User: The target is a DNA-binding MarR family transcriptional regulator from Paenibacillus.

Target sequence: MSKEQNTTLLLNKLLCVSRQLKRSLQVMNIDPNLNNSTISVMFQLEHHSMKMNDIADYLCITLGAATSLVDKLERQHLVERVRSVEDRRIIFVQLTSTGKDKIQSLRNHILSEVRSIFNEVSNEDLQSYIHTAQSLEALLSAYNENVCKTT

Starting nanobody, numbered sequentially: QVQLQESGGGLVQAGGSLTLSCAVSGLTVSRYDMGWFRQAPGKEREFVAAIIARGGSTYYTDSVKGRFTISRDNAKNTVFLQMNSLKPEDTAVYYCAAQFPGGWFSELGPVFFSYWGQGTQVTVSS

A model of the two together, with the target as the first chain:
């Protein structure tokens, strides 16, 4: 097959993998009150607190939509708003203790399901998949950085 | 194409200070998690410090907390590691690295970082 044909096939397969991965992650979620977007934000908040603008940028959504998402999580007692000690005009979103427990439980469940999916895949093949995924991520990131600078 | 170039390494006496610089082209440092890693002879590459995309939260390995400070200059697209109170055990090749933020299970280990510099040697004599 030509390089042009392989490039088209690769794009089609990446789009299919992305769609199937999203679907699988939704199925793995055992909490009906959470979706992939809220779970993604909670995983990010496990690493560090975030301003509302950071959450909006991370999800590629409007600030209003990010506010609504955080309001939903706050009503569930999973996150809280905290004022910055250094600049009280700045409000951070962080996980509550309940939120930390929830995301830890979801992480354990998701990882168990992922291990089941890849159970019959050798460690050598897993390492090959990781290398390929890293290479693809780097190519797309370089493209996205170039486009952002020119626009 | 992305390029990370470290500089500022060298020989320093214990208790001394060095500032490492990482000049970056091909990506915007404020949009990536930027990190410093080090590798001593015969050892695996280990995490030293990171500054997180956009919000700029910083993280340090326990052995350098209070002695090292990571920072970035967005206008110069450059990341720095200020190393104070240096010890012989800090002797290593230091690497600048970058990762795109946002994996569900992302960590600050070297396998998560996609872009790497060539490294700069830091030697701390007793």
């Amino acid at each position: 097959m030509s390089k042009e044909q392989n490039t088209t096939l690769l794009l089609n397969k990446l789009l299919c993998v992305s769609r199937q991965l999203k679907r699988s992650l939704q199925v793995m979620n055992i909490d009906p009150n959470l979706n992939n977007s809220t779970i993604s934000v909670m995983f990010q908040l496990e690493h560090h607190s975030m301003k509302m603008n950071d959450i909006a940028d991370y999800l590629c959504i409007t600030l209003g939509a990010a506010t609504s998402l955080v309001d939903k999580l706050e009503r569930q007692h999973l996150v809280e708003r905290v004022r910055s000690v250094e600049d009280r005009r700045i409000i951070f979103v962080q996980l509550t203790s309940t939120g930390k427990d929830k995301i830890q439980s979801l992480r354990n469940h998701i990882l168990s399901e992922v291990r089941s999916i890849f159970n019959e895949v050798s460690n050598e093949d897993l390492q090959s998949y990781i290398h390929t995924a890293q290479s693809l991520e780097a190519l797309l990131s370089a493209y996205n950085e170039n486009v952002c600078k020119t626009t | 194409q992305v390029q990370l170039q470290e500089s500022g390494g060298g020989l320093v006496q214990a208790g001394g200070s060095l500032t490492l610089s990482c000049a970056v082209s091909g990506l915007t440092v404020s949009r990536y998690d930027m990190g410093w890693f080090r590798q001593a002879p015969g050892k695996e590459r280990e995490f030293v410090a990171a500054i997180i995309a956009r919000g700029g939260s910083t993280y340090y390995t326990d052995s350098v907390k209070g002695r090292f400070t990571i920072s970035r200059d967005n206008a110069k697209n450059t990341v720095f590691l200020q190393m104070n109170s240096l010890k012989p055990e800090d002797t290593a090749v230091y690497y600048c690295a970058a990762q795109f933020p946002g994996g569900w299970f992302s960590e600050l280990g070297p396998v998560f970082f996609s872009y790497w510099g060539q490294g700069t040697q830091v030697t701390v004599s007793s």

Model: All structures and binding outcomes here are computed predictions rather than measurements.

User: After the T28P mutation in CDR1, does predicted binding go down?

Model: No, it stays about level. The binder's Thr28 hydrogen-bonds to the target's Glu145 through both backbone and side chain. Proline loses those bonds and simply rests against Glu145, so they appear dispensable. The baseline keeps threonine.

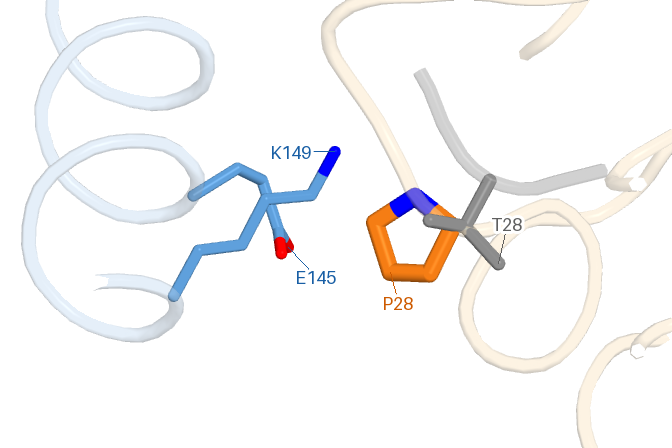
T28P beside the target's Glu145 and Lys149, with the old side chain gray, the new one orange and target residues blue. The close-ups each come from a single predicted structure, whose polar contacts are dashed; the text follows the consensus of the predictions, so the two can differ.

User: Is S114D in CDR3 tolerated without loss of affinity?

Model: No, predicted affinity falls sharply. Ser114 only grazes the target's Glu137, and with aspartate the binder cannot be placed reliably. Repulsion between the two acidic side chains is a plausible cause. Serine stays.

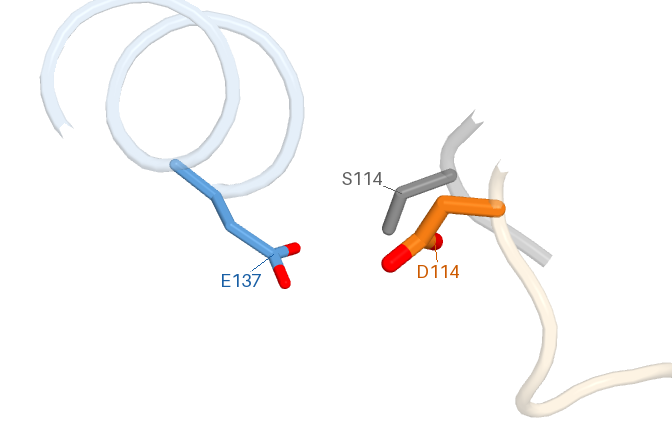
S114D with the target's Glu137.

User: In the model, does L27W tighten or loosen the complex?

Model: It loosens the modelled complex, so Leu27 stays. Leucine and tryptophan both lie against the target's Glu145 from CDR1. The larger ring finds no new partner, but the contacts don't explain the decline.

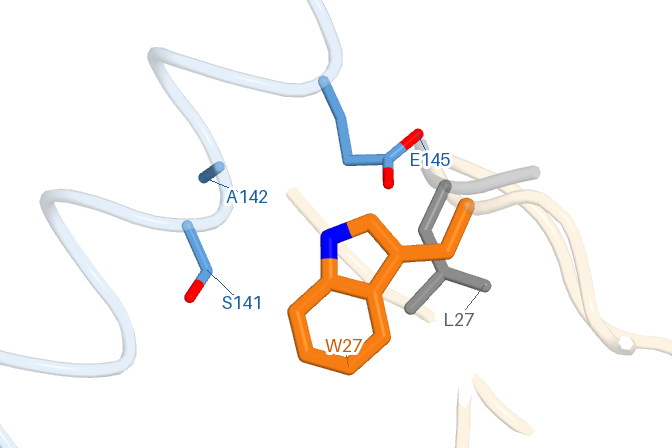
L27W near the target's Ser141, Ala142 and Glu145.

User: Verdict on S114Y?

Model: Predicted to be beneficial, and it becomes the baseline. Where serine hardly reached the target, tyrosine settles against its Gln134 and Ala138. The binder's Phe100 also gains contact with Glu137, Ala138 and Ser141, although its Tyr115 leaves Ala138 and its Trp104 leaves Ile110. Uncharged aromatic rings seem to suit this helical surface, covering it without bringing negative charge near Glu137.

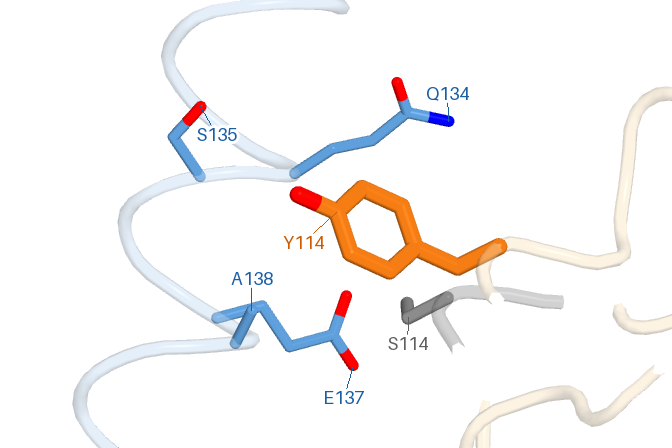
S114Y with the target's Gln134, Ser135, Glu137 and Ala138.

User: With T28S, does predicted binding drop?

Model: No, it is about the same, and the baseline is unchanged. Threonine's hydrogen bond to the target's Glu145 gives way to a glancing contact from serine, again suggesting that this bond contributes little.

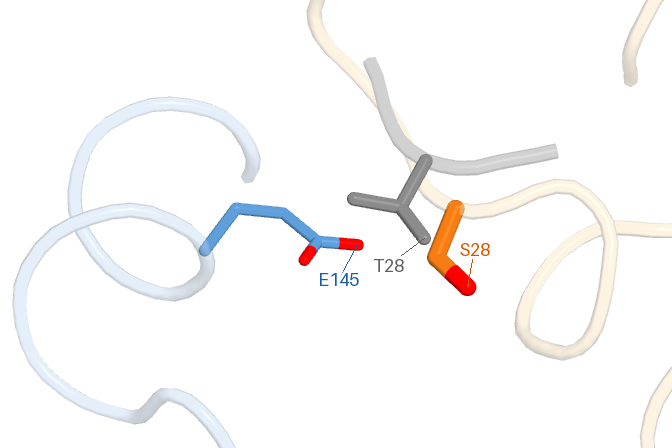
T28S beside the target's Glu145.

User: Can CDR3 take G102R without losing affinity?

Model: No, affinity is predicted to fall. The backbone of Gly102 hydrogen-bonds to the target's Tyr58. Arginine bonds to the target's His48 instead, and the binder's Trp104 regains Ile110, yet this does not compensate. The loop may need glycine's small size and flexibility to reach Tyr58, and glycine is retained.

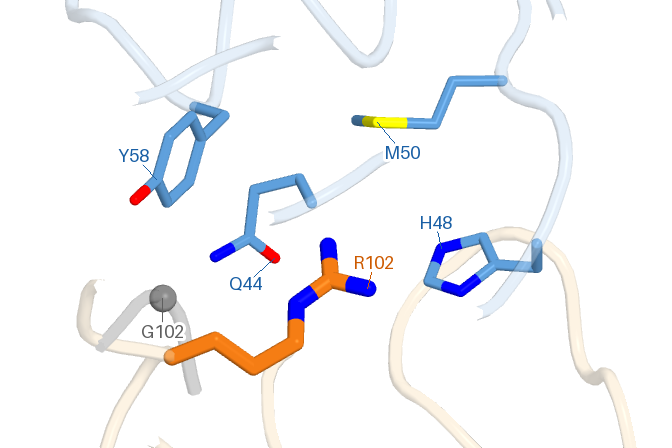
G102R among the target's Gln44, His48, Met50 and Tyr58.

User: Does F100H make the modelled complex tighter or looser?

Model: Looser, so Phe100 stays in CDR3. Phenylalanine spans the target's Glu137, Ala138 and Ser141, whereas histidine keeps only Glu137. The binder's Trp104 regains Ile110, but its Arg54 leaves Asp57 and its Gly102 loses the bond to Tyr58. A smaller, more polar ring probably covers this helix less well.

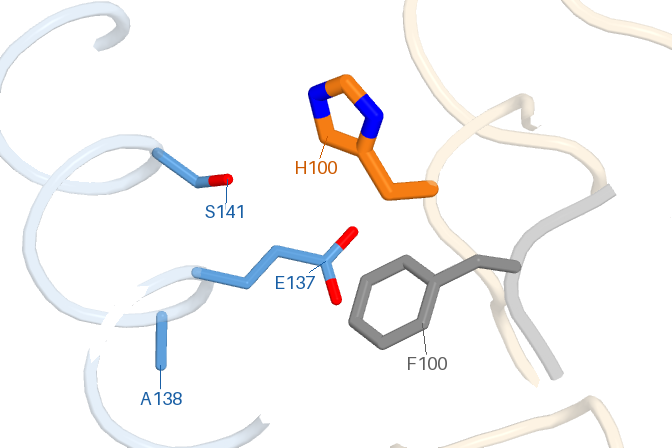
F100H with the target's Glu137, Ala138 and Ser141.

User: What is the verdict on Y32R in CDR1?

Model: Strongly detrimental in the prediction, and it is dropped. Tyr32 hydrogen-bonds to the target's Ser141 and leans against Glu145. The arginine mutant has no dependable binding position. A positive charge might look attractive near Glu145, but tyrosine's rigid ring and hydroxyl may matter more.

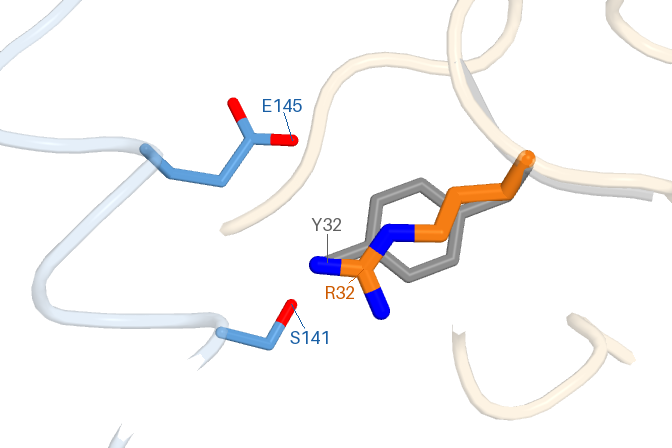
Y32R laid onto the earlier design's pose, beside the target's Ser141 and Glu145.

User: After I52S in CDR2 together with G103F in CDR3, does predicted binding go down?

Model: Yes, a long way, and neither is kept. Ile52 has no steady target contact in this baseline, and serine just brushes the target's His48. Phe103 preserves glycine's backbone bond to the target's Gln44 and adds contact with Ser40.

Nearby, the binder's Trp104 gains Ile110 but loses Asn36 and its hydrogen bond to Ser40. The binder's Gly102 switches its bond from Tyr58 to Gln44, and its Tyr114 gains Ser135. The added ring may disturb the loop's fit, though the two mutations cannot be judged separately.

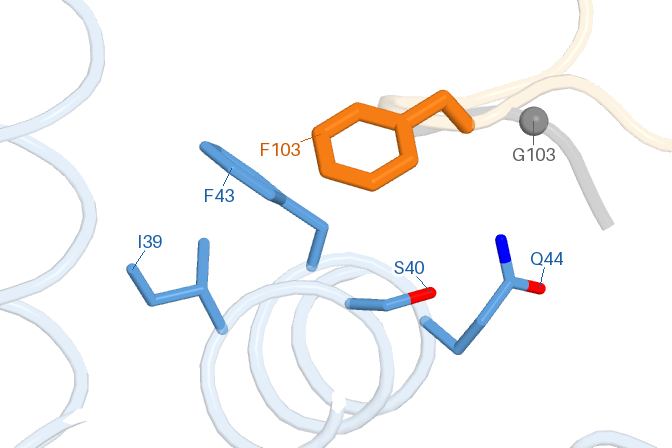
G103F with the target's Ile39, Ser40, Phe43 and Gln44.

User: Is R54P in CDR2 tolerated with affinity intact?

Model: Yes, predicted affinity even improves, making this the new baseline. Arginine lies against the target's Asp57, while proline nestles against the target's Met50 and Asp54. The binder's Trp104 also trades Asn36 for Ile110. Nonpolar contact with Met50 may be worth more than a long, charged side chain near Asp57.

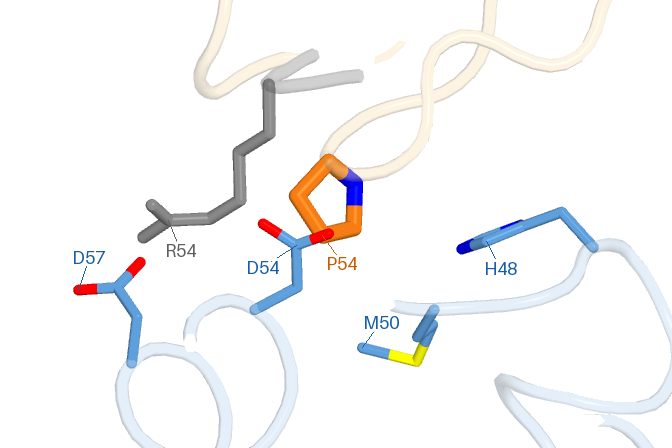
R54P among the target's His48, Met50, Asp54 and Asp57.

User: In the model, do S106F and V111P together tighten or loosen the complex?

Model: They tighten the modelled complex, and both join the baseline. In CDR3, Ser106 scarcely reaches the target's His47, whereas phenylalanine sits against it. Pro111, like valine, only skims the target's Gln134. The gain comes despite the binder's Trp104 losing its hydrogen bond to Ser40. Ring contact with His47 could help, as could a loop stiffened by proline, but neither mutation is tested alone.

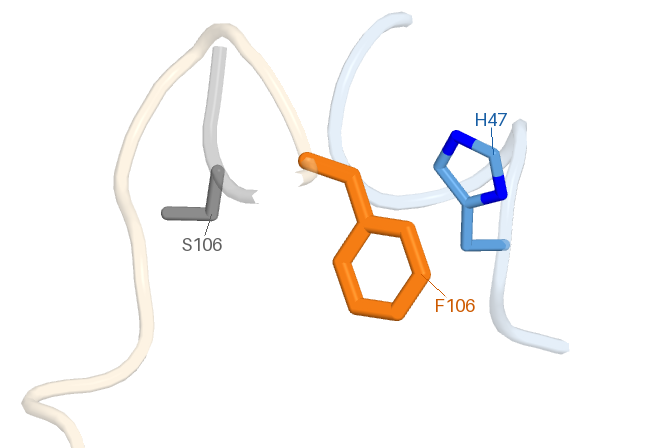
S106F beside the target's His47.

User: Verdict on W104V with F106Q?

Model: Predicted to be severely detrimental, so the baseline stands. Trp104 reaches the target's Leu25, Asn36, Ile39, Ser40, Phe43 and Ile110, and valine retains only Phe43. Gln106 still lies against the target's His47. The binder's Ile52, Ala53 and Pro54 all lose contact with His48. Emptying the largely hydrophobic site around tryptophan is the likeliest cause, although glutamine may contribute.

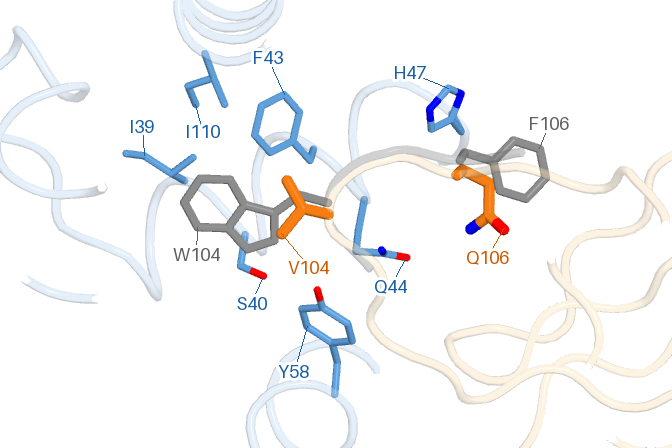
W104V and F106Q with the target's Ile39, Ser40, Phe43, Gln44, His47, Tyr58 and Ile110.

User: Does predicted binding fall after T28H?

Model: No, it holds roughly steady, and threonine remains. Histidine gives up the hydrogen bonds to the target's Glu145 and makes only faint contact with it. As with proline and serine, the side chain here seems to matter little.

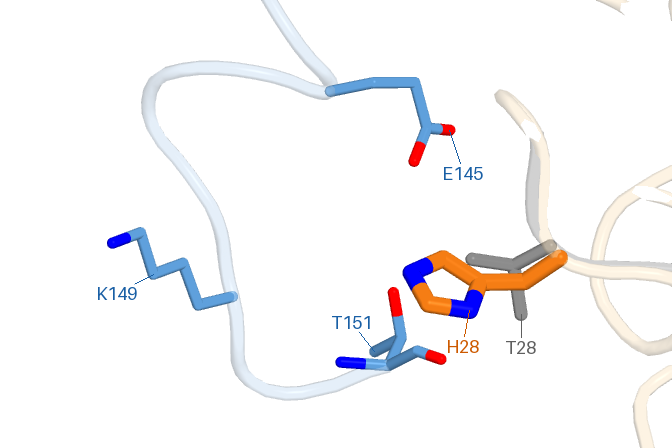
T28H near the target's Glu145, Lys149 and Thr151.

User: Are P54H and F100M tolerated together without loss of affinity?

Model: No, predicted affinity declines, and neither is carried forward. Pro54 now contacts the target's His48, Met50 and Asp54, while histidine merely grazes the target's Asp54 and Asp57. Met100 keeps the target's Glu137 and Ser141 but misses Ala138.

The binder's Trp104 recovers its bond to Ser40, but its Ala53 and Gly102 lose backbone bonds to His48 and Gln44, respectively. Both mutations reduce nonpolar contact, so either could be responsible.

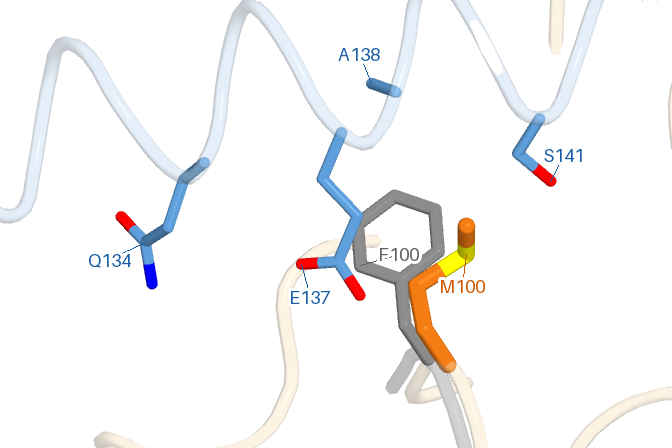
F100M with the target's Gln134, Glu137, Ala138 and Ser141.

User: Does P54I tighten or loosen the modelled complex?

Model: Neither, as the prediction is about unchanged, so proline stays. Isoleucine keeps the target's Met50 and exchanges its His48 and Asp54 for Tyr58, while the binder's Ala53 loses its bond to His48. This suggests that nonpolar contact with Met50 matters more than proline's particular shape.

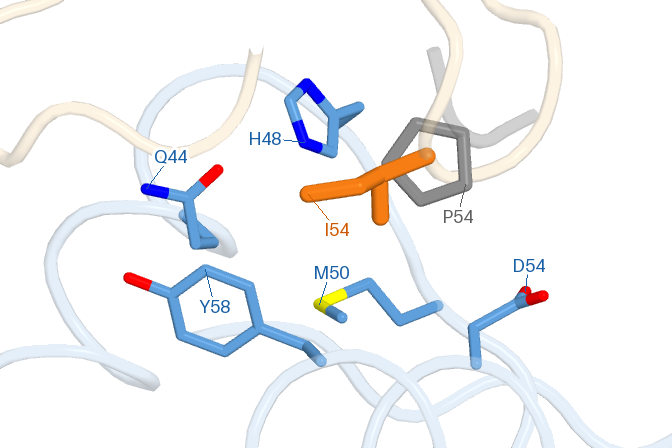
P54I among the target's Gln44, His48, Met50, Asp54 and Tyr58.

User: Which design is best overall?

Model: The one carrying R54P, S106F, V111P and S114Y. It is predicted to bind far better than the starting nanobody, with moderate confidence in the interface.

Final sequence: QVQLQESGGGLVQAGGSLTLSCAVSGLTVSRYDMGWFRQAPGKEREFVAAIIAPGGSTYYTDSVKGRFTISRDNAKNTVFLQMNSLKPEDTAVYYCAAQFPGGWFFELGPPFFYYWGQGTQVTVSS

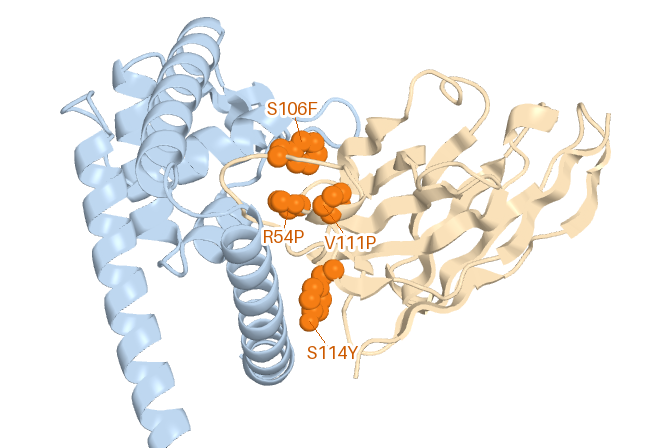
The final complex, with the target pale blue, the binder pale orange and side chains that differ from the start as orange spheres.

User: What does this target want from a binder?

Model: The predictions favor an aromatic-rich CDR3. The binder's Trp104 and Phe105 cover the hydrophobic site around the target's Phe43 and Ile110, though Phe105 is never varied. The binder's Phe100 and Tyr114 cover the target's helix from Gln134 to Ser141, where Tyr32 from CDR1 adds a hydrogen bond.

They also favor binder glycines at 102 and 103, whose backbones bond to the target's Gln44 and, for Gly102, Tyr58. Binder position 54 suits proline or isoleucine against the target's Met50. Phe106, against the target's His47, is supported as a pair with Pro111, while position 28 is permissive.

The predictions argue against aspartate at binder position 114, arginine at 32 or 102, histidine at 100 and tryptophan at 27. On the evidence of paired mutations only, they also discourage shrinking Trp104 or adding bulk at 103.